Interviewer: What is the target?

Designer: A PAS domain-containing protein from Euzebyales, or possibly one domain of it. The site is mostly a β-sheet face, bordered by loops and part of a helix.

Interviewer: The target sequence is: MRSPRRGVGPRPLSLHERKMMSGASRPDGGGTAVVIVDRRWKVTHVSPRFTELLGWPPELVSGRSLADLAHPDDQGGFQAALHELDLLGFASLDCRVCHHTGGWWRLAGTMTGHQQLMTLLCEVQPQD

The starting design, an 88-residue minibinder, is: MSEFAKDFIEVYKIAIEAAEVLASMVAALLKLGVPKKDIKELVDLFHDIVEGKSDVNNEFFQKVLKLLKEKDPELYKRVVEFLKKLRQ

Computed backbone of the complex, before any changes:
Amino acid sequence: MRSPRRGVGPRPLSLHERKMMSGASRPDGGGTAVVIVDRRWKVTHVSPRFTELLGWPPELVSGRSLADLAHPDDQGGFQAALHELDLLGFASLDCRVCHHTGGWWRLAGTMTGHQQLMTLLCEVQPQD
Amino acid sequence: MSEFAKDFIEVYKIAIEAAEVLASMVAALLKLGVPKKDIKELVDLFHDIVEGKSDVNNEFFQKVLKLLKEKDPELYKRVVEFLKKLRQ
């Protein structure tokens, strides 16, 4: 069993949380997630990996704006992504999002759109 | 009505999987340095293929599949498996 947690980043994790994080499969504590949002960035679907990495149960994040979870300094990227998506049918998004229990995590990836929904395939990593 | 609800759920699941597959292909092509104009063509074509408006045997799509088979064989397998589901 592992010693009491001194987690990466600003907050300590419990013994159970460290066991779950060590099972996350990536050395940096990150992974690939999928998020589906509407044109107002309201979350309609998250992959299980999104919940594992960012701590948001689907029932608590559904209907919330992904942009509202993002760092205030990263809001310009959301408008730029919508423009690129309208022009090309795909876009990039690179932002910091709030973990459910606090702290910023980087979310960087590729968006594609169809009809009124946008799908983000992203790498999610703790932010130092 | 229950039958209609089941049909809607299946269409929704297929749409989610299609979106994930397309986003994966776009990400892979960007990493490989494929020009954005060709990626846009793929995006438009893939939507048509999923909707039954274009055939998977389209010459451009087959070139994309061949590139993925060579450069990202795990993604290639996922794309082929998804396309087989569409034909069932």

How do they meet?

Designer: Binder helix 1 lies across the sheet, from target I36 and H45 to F90. Helix 2 runs from target E84 past G89 to H114. All structures and outcomes here come from prediction, with no binding measured.

Interviewer: What does E20M/K40R do? Binder E20 rests on target V34, and K40 on target L88.

Designer: Predicted binding is weaker. M20 and R40 keep the same partners, so the contacts don't explain the decline. The starting sequence remains the working design.

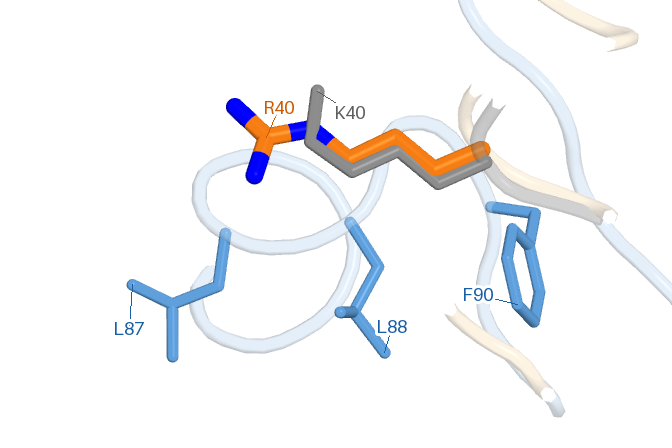
K40R near target L87, L88 and F90, with the old side chain gray, the new one orange and target residues blue. The close-ups each come from a single predicted structure, whose polar contacts are dashed; the text counts only contacts that most of the models share.

Interviewer: And E3F/A19L? Binder E3 has no lasting target contact, while A19 sits against target T119.

Designer: The modelled interface improves, and both edits enter the working design. F3 stays off the target. L19 reaches target G113 and L117, and its backbone hydrogen-bonds to T112. The added nonpolar contact plausibly helps, though the edits aren't separated.

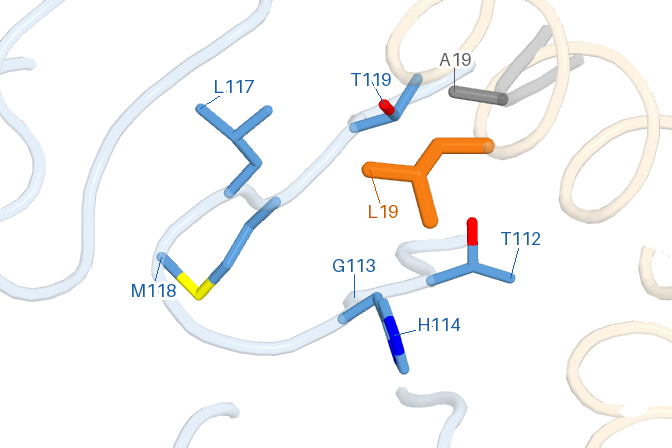
A19L beside target T112, G113, L117 and T119.

Interviewer: What about M1S/F4Y/I16L? Of those binder residues, only I16 engages the target, at I36.

Designer: Predicted binding is essentially unchanged, so the working design stays. S1 and Y4 make no persistent contact. L16 keeps target I36 and adds L117, suggesting that either aliphatic shape suits this hydrophobic patch.

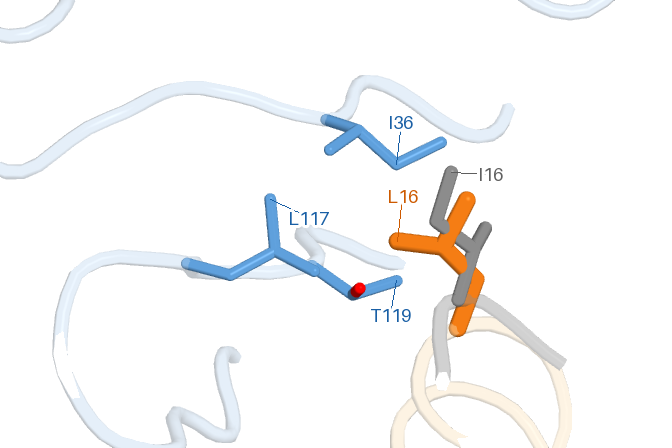
I16L with target I36, L117 and T119.

Interviewer: Take V26I/H47S. Binder V26 lies on target F90 and T110. H47 leans on target H114 and hydrogen-bonds to the G113 backbone.

Designer: That pair is expected to reduce affinity sharply. I26 adds target T112, but S47 loses the hydrogen bond and only grazes H114, while binder L19 leaves target L117. Serine may be too short to reach the strand, though crowding by isoleucine could also contribute.

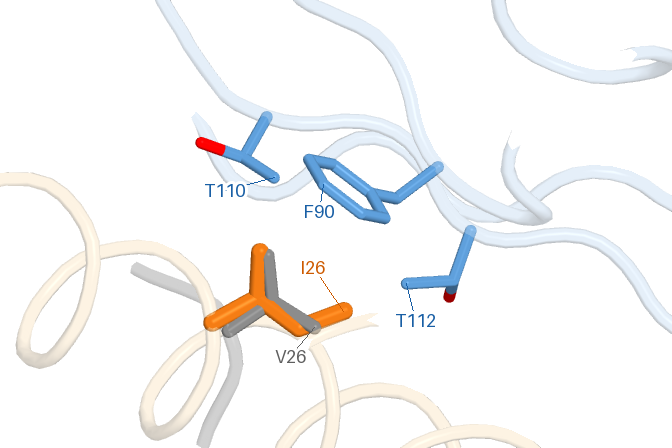
V26I with target F90, T110 and T112.

Interviewer: How does I16L/V43Q fare? Binder I16 touches target I36, and V43 sits against target G89.

Designer: The modelled interface deteriorates badly. L16 shifts to target H45, while Q43 contacts G89 and F90 and hydrogen-bonds to the G89 backbone. Elsewhere, binder L22 loses target T112, V26 loses T110, and K36 loses its salt bridge to E84. Since I16L was tolerated earlier, I suspect the longer, polar glutamine displaces the helices.

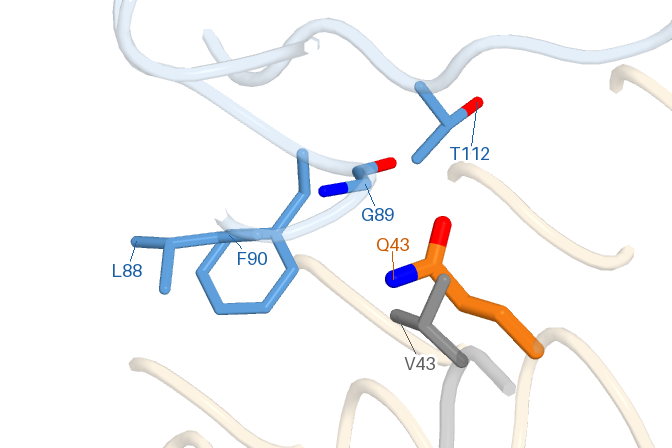
V43Q among target L88, G89, F90 and T112.

Interviewer: Consider L19V/I39T. Binder L19 contacts target T112, G113 and L117, and I39 rests on target F90.

Designer: Predicted binding is much weaker, and no reliable pose emerges, so new contacts can't be assigned. Threonine puts a hydroxyl where hydrocarbon covered an aromatic ring, and β-branched valine suits helices less well than leucine. Either could be responsible.

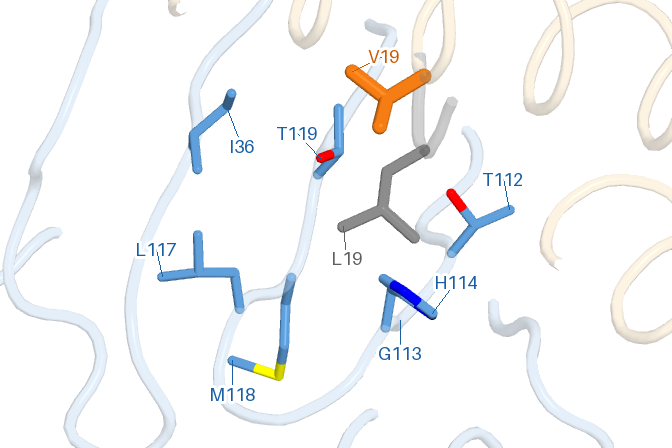
L19V near target T112, G113, L117 and T119.

Interviewer: What happens with F4Y/I16L/L22F? Binder F4 is off the interface, I16 meets target I36, and L22 meets target T112.

Designer: This variant is expected to reduce affinity. Y4 remains uninvolved, L16 moves to target H45, and F22 stays on T112. Binder A27 gains target T110, but L19 loses L117 and E51 loses its hydrogen bond to H114. The first two edits appeared in a neutral variant, so the bulky ring at 22 is the likelier cause.

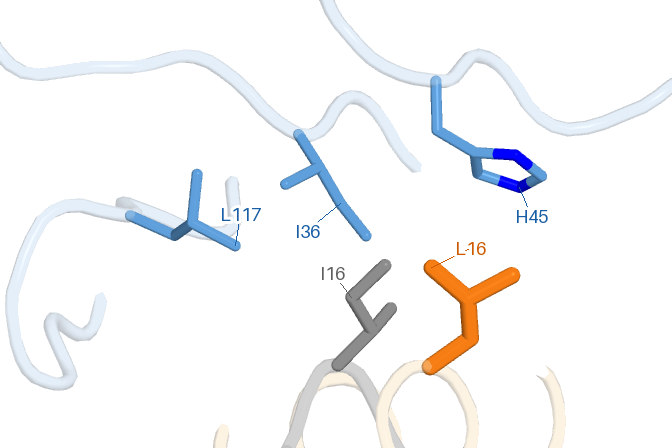
I16L with target I36, H45 and L117.

Interviewer: And Y12F/L19F/S24I? Binder Y12 touches target L117, L19 contacts T112, G113 and L117, and S24 just brushes target L121.

Designer: The modelled interface deteriorates severely. I24 settles against target L121. F19 keeps the backbone bond to T112 and lies on G113, H114 and T119, but neither it nor F12 holds L117. A rigid ring may fit poorly at 19, although three simultaneous edits leave that uncertain.

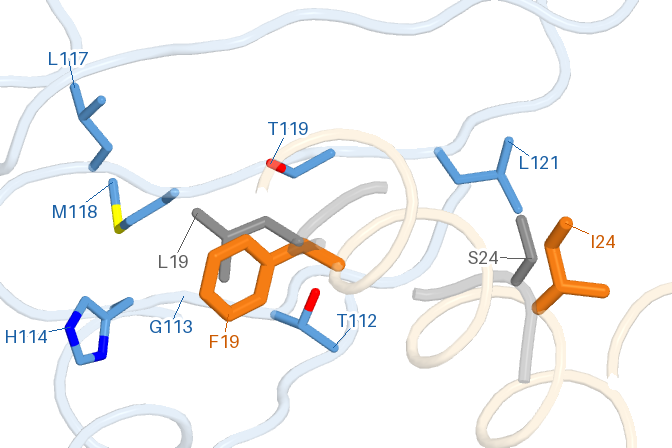
L19F and S24I with target G113, H114, L117, T119 and L121.

Interviewer: What of F4Y/I16L/L19G? Again, binder F4 has no steady partner, I16 touches target I36, and L19 contacts target T112, G113 and L117.

Designer: Predicted binding is stronger, and all three are carried forward. Y4 stays clear of the target, L16 keeps I36, and G19 only skims T112 and T119. The earlier neutral result with F4Y and I16L points toward glycine, but the contacts don't explain the gain. Leucine also accompanied an improvement over alanine, so no simple size rule fits position 19.

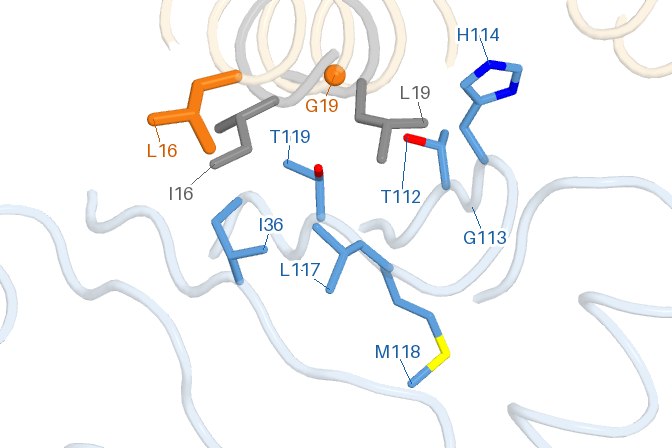
L19G and I16L with target I36, T112, L117 and T119.

Interviewer: How about L22T/V26Q/V43M? Binder L22 lies on target T112, V26 on F90, T110 and T112, and V43 on G89.

Designer: The combination is expected to reduce affinity greatly, and the model cannot place the binder with confidence. Two central hydrophobic residues turn polar while position 43 lengthens, which probably disrupts the close fit. No single edit can be blamed.

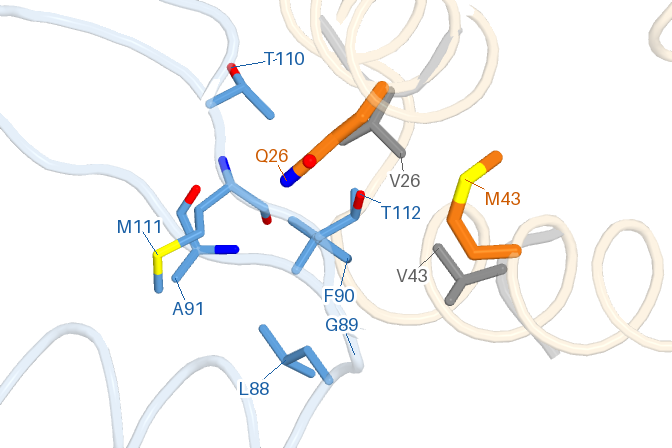
V26Q and V43M laid onto the earlier design's pose, near target G89, F90, T110 and T112.

Interviewer: Take A23F/I39T/K40L. Binder A23 lightly touches target T110, T112 and L121, I39 contacts F90, and K40 contacts L88.

Designer: Predicted binding is far weaker, again without a dependable pose. Alanine's light contact needn't mean spare room, and phenylalanine may collide with the sheet. But I39T also appeared in an earlier collapse, and K40L removes a charge, so the cause is unresolved.

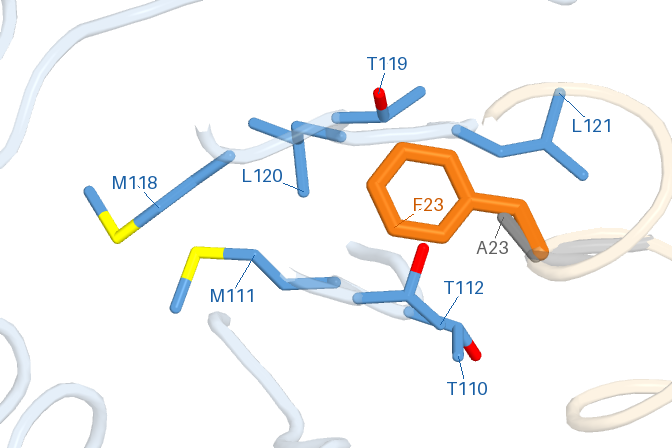
A23F laid onto the earlier design's pose, near target T110, T112, T119 and L121.

Interviewer: What does Y12F/A27S do? Binder Y12 now has no stable target contact, and A27 grazes target T110.

Designer: The modelled interface holds about level, and the edits aren't kept. F12 stays uninvolved and S27 grazes the same threonine. These peripheral positions seem to tolerate losing or gaining a hydroxyl.

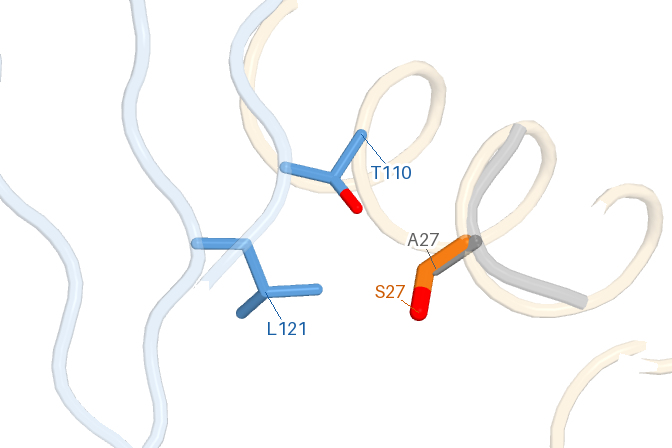
A27S with target T110 and L121.

Interviewer: And K36G/V43S/E51I? Binder K36 forms a salt bridge with target E84 and lies on F90. V43 touches target G89, and E51 hydrogen-bonds to H114.

Designer: Predicted binding is drastically weaker, with no trustworthy placement. Glycine cannot form the salt bridge, serine offers less nonpolar surface, and isoleucine's side chain cannot hydrogen-bond. Helix 2 probably loses its hold at both ends and in the middle.

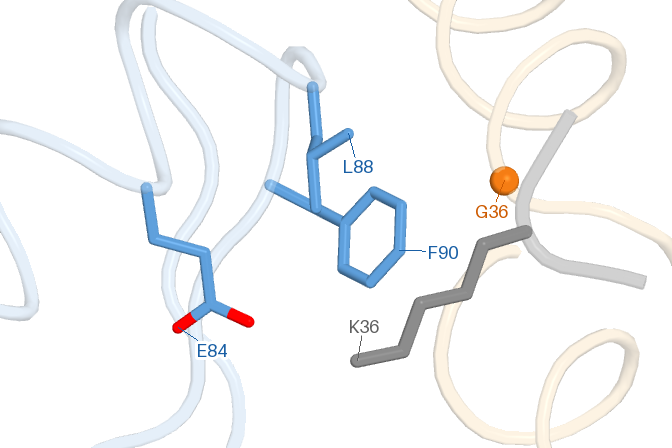
K36G with target E84, L88 and F90.

Interviewer: Consider H47N/E51D. Binder H47 bonds to the target G113 backbone and rests on H114, while E51 hydrogen-bonds to H114.

Designer: This is expected to enhance affinity, and both edits join the working design. N47 and D51 preserve those interactions, and binder L16 adds target H45. Compact side chains that still reach their partners may give up less flexibility on binding, though neither edit is isolated.

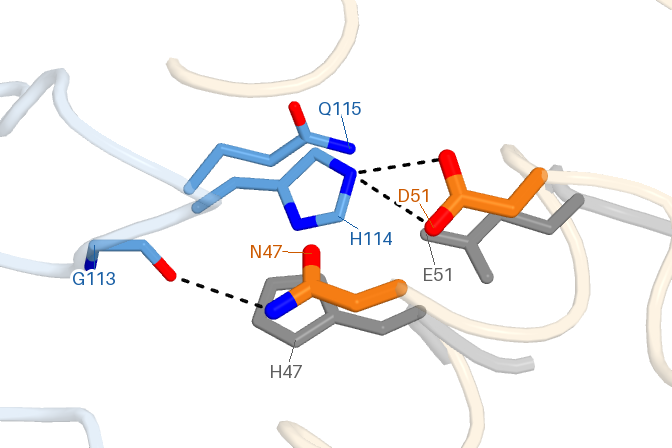
H47N and E51D with target G113, H114 and Q115.

Interviewer: What about A15Y/L22F? Binder A15 has no regular target contact, and L22 rests on target T112.

Designer: The modelled interface deteriorates markedly, even though Y15 reaches target H114 and F22 retains T112. The contacts alone don't account for it. Both variants carrying F22 decline, hinting at too much bulk there, and tyrosine may add crowding.

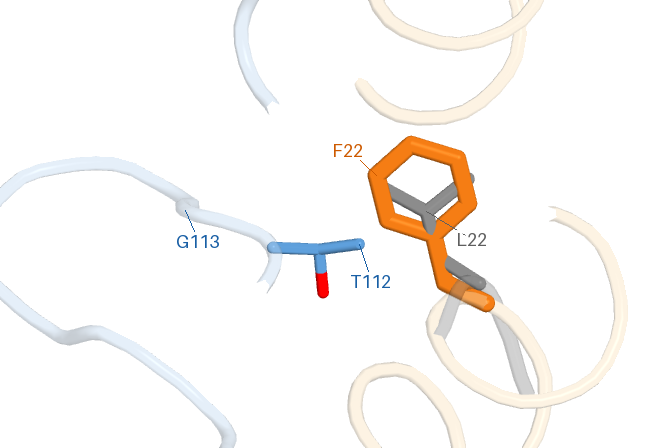
L22F with target T112 and G113.

Interviewer: And M1S/V43Q? Binder M1 is off the interface, while V43 now contacts target G89 and F90.

Designer: Predicted binding is much weaker. S1 stays away from the target. Q43 again hydrogen-bonds to the G89 backbone, but it loses F90, and the bridge from binder K36 to target E84 breaks again. M1S was part of a neutral variant, so glutamine is the probable cause, its new bond apparently not repaying the disturbance.

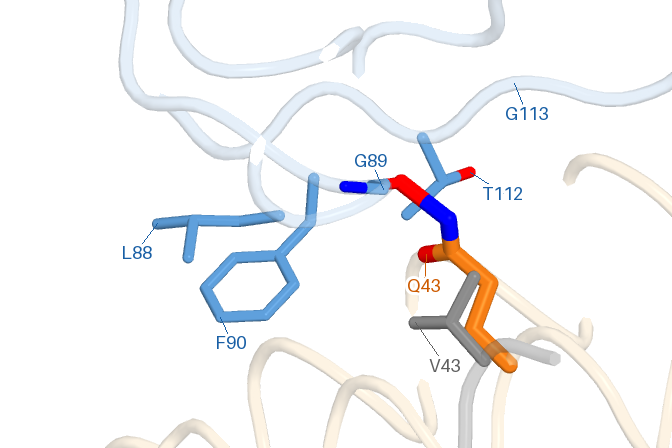
V43Q with target L88, G89, F90, T112 and G113.

Interviewer: Which design comes out best overall?

Designer: The one carrying E3F/F4Y/I16L/A19G/H47N/E51D relative to the start. Its predicted binding is far stronger, and its interface is modelled with confidence.

Its sequence is: MSFYAKDFIEVYKIALEAGEVLASMVAALLKLGVPKKDIKELVDLFNDIVDGKSDVNNEFFQKVLKLLKEKDPELYKRVVEFLKKLRQ

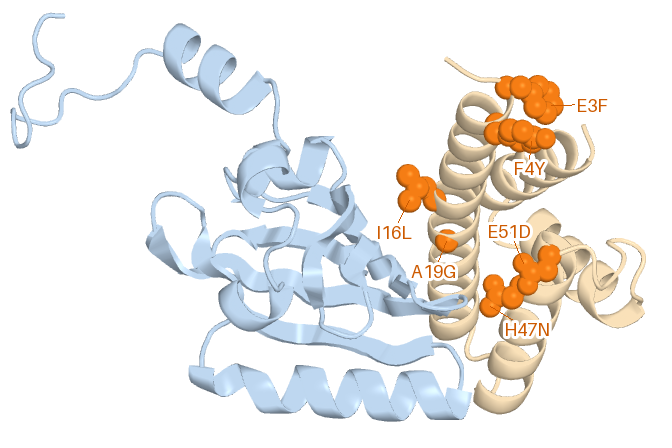
The whole final complex, with the target pale blue, the binder pale orange and side chains that differ from the start as orange spheres.

Interviewer: What does this target want from a binder?

Designer: The predictions favor a close-fitting aliphatic face. Binder V26, L30, I39 and V43 gather around target F90, L22 covers T112, and small A23 meets L121. Isoleucine or leucine at binder 16 suits the patch at target I36. The best design has glycine at 19, though leucine is also accommodated.

Around that face, they favor binder K36 pairing with target E84, while E20 and K40 stay against target V34 and L88. At the other end of helix 2, they favor short hydrogen-bonding side chains: binder N47 for the target G113 backbone and D51 for H114.

They disfavor glutamine at binder 43 most clearly. With less certainty, because edits came in groups, they also disfavor aromatic rings at 19, 22 and 23, polar replacements at 22, 26 and 39, and serine at 47. An extra contact appears to be a poor trade when it unseats existing ones.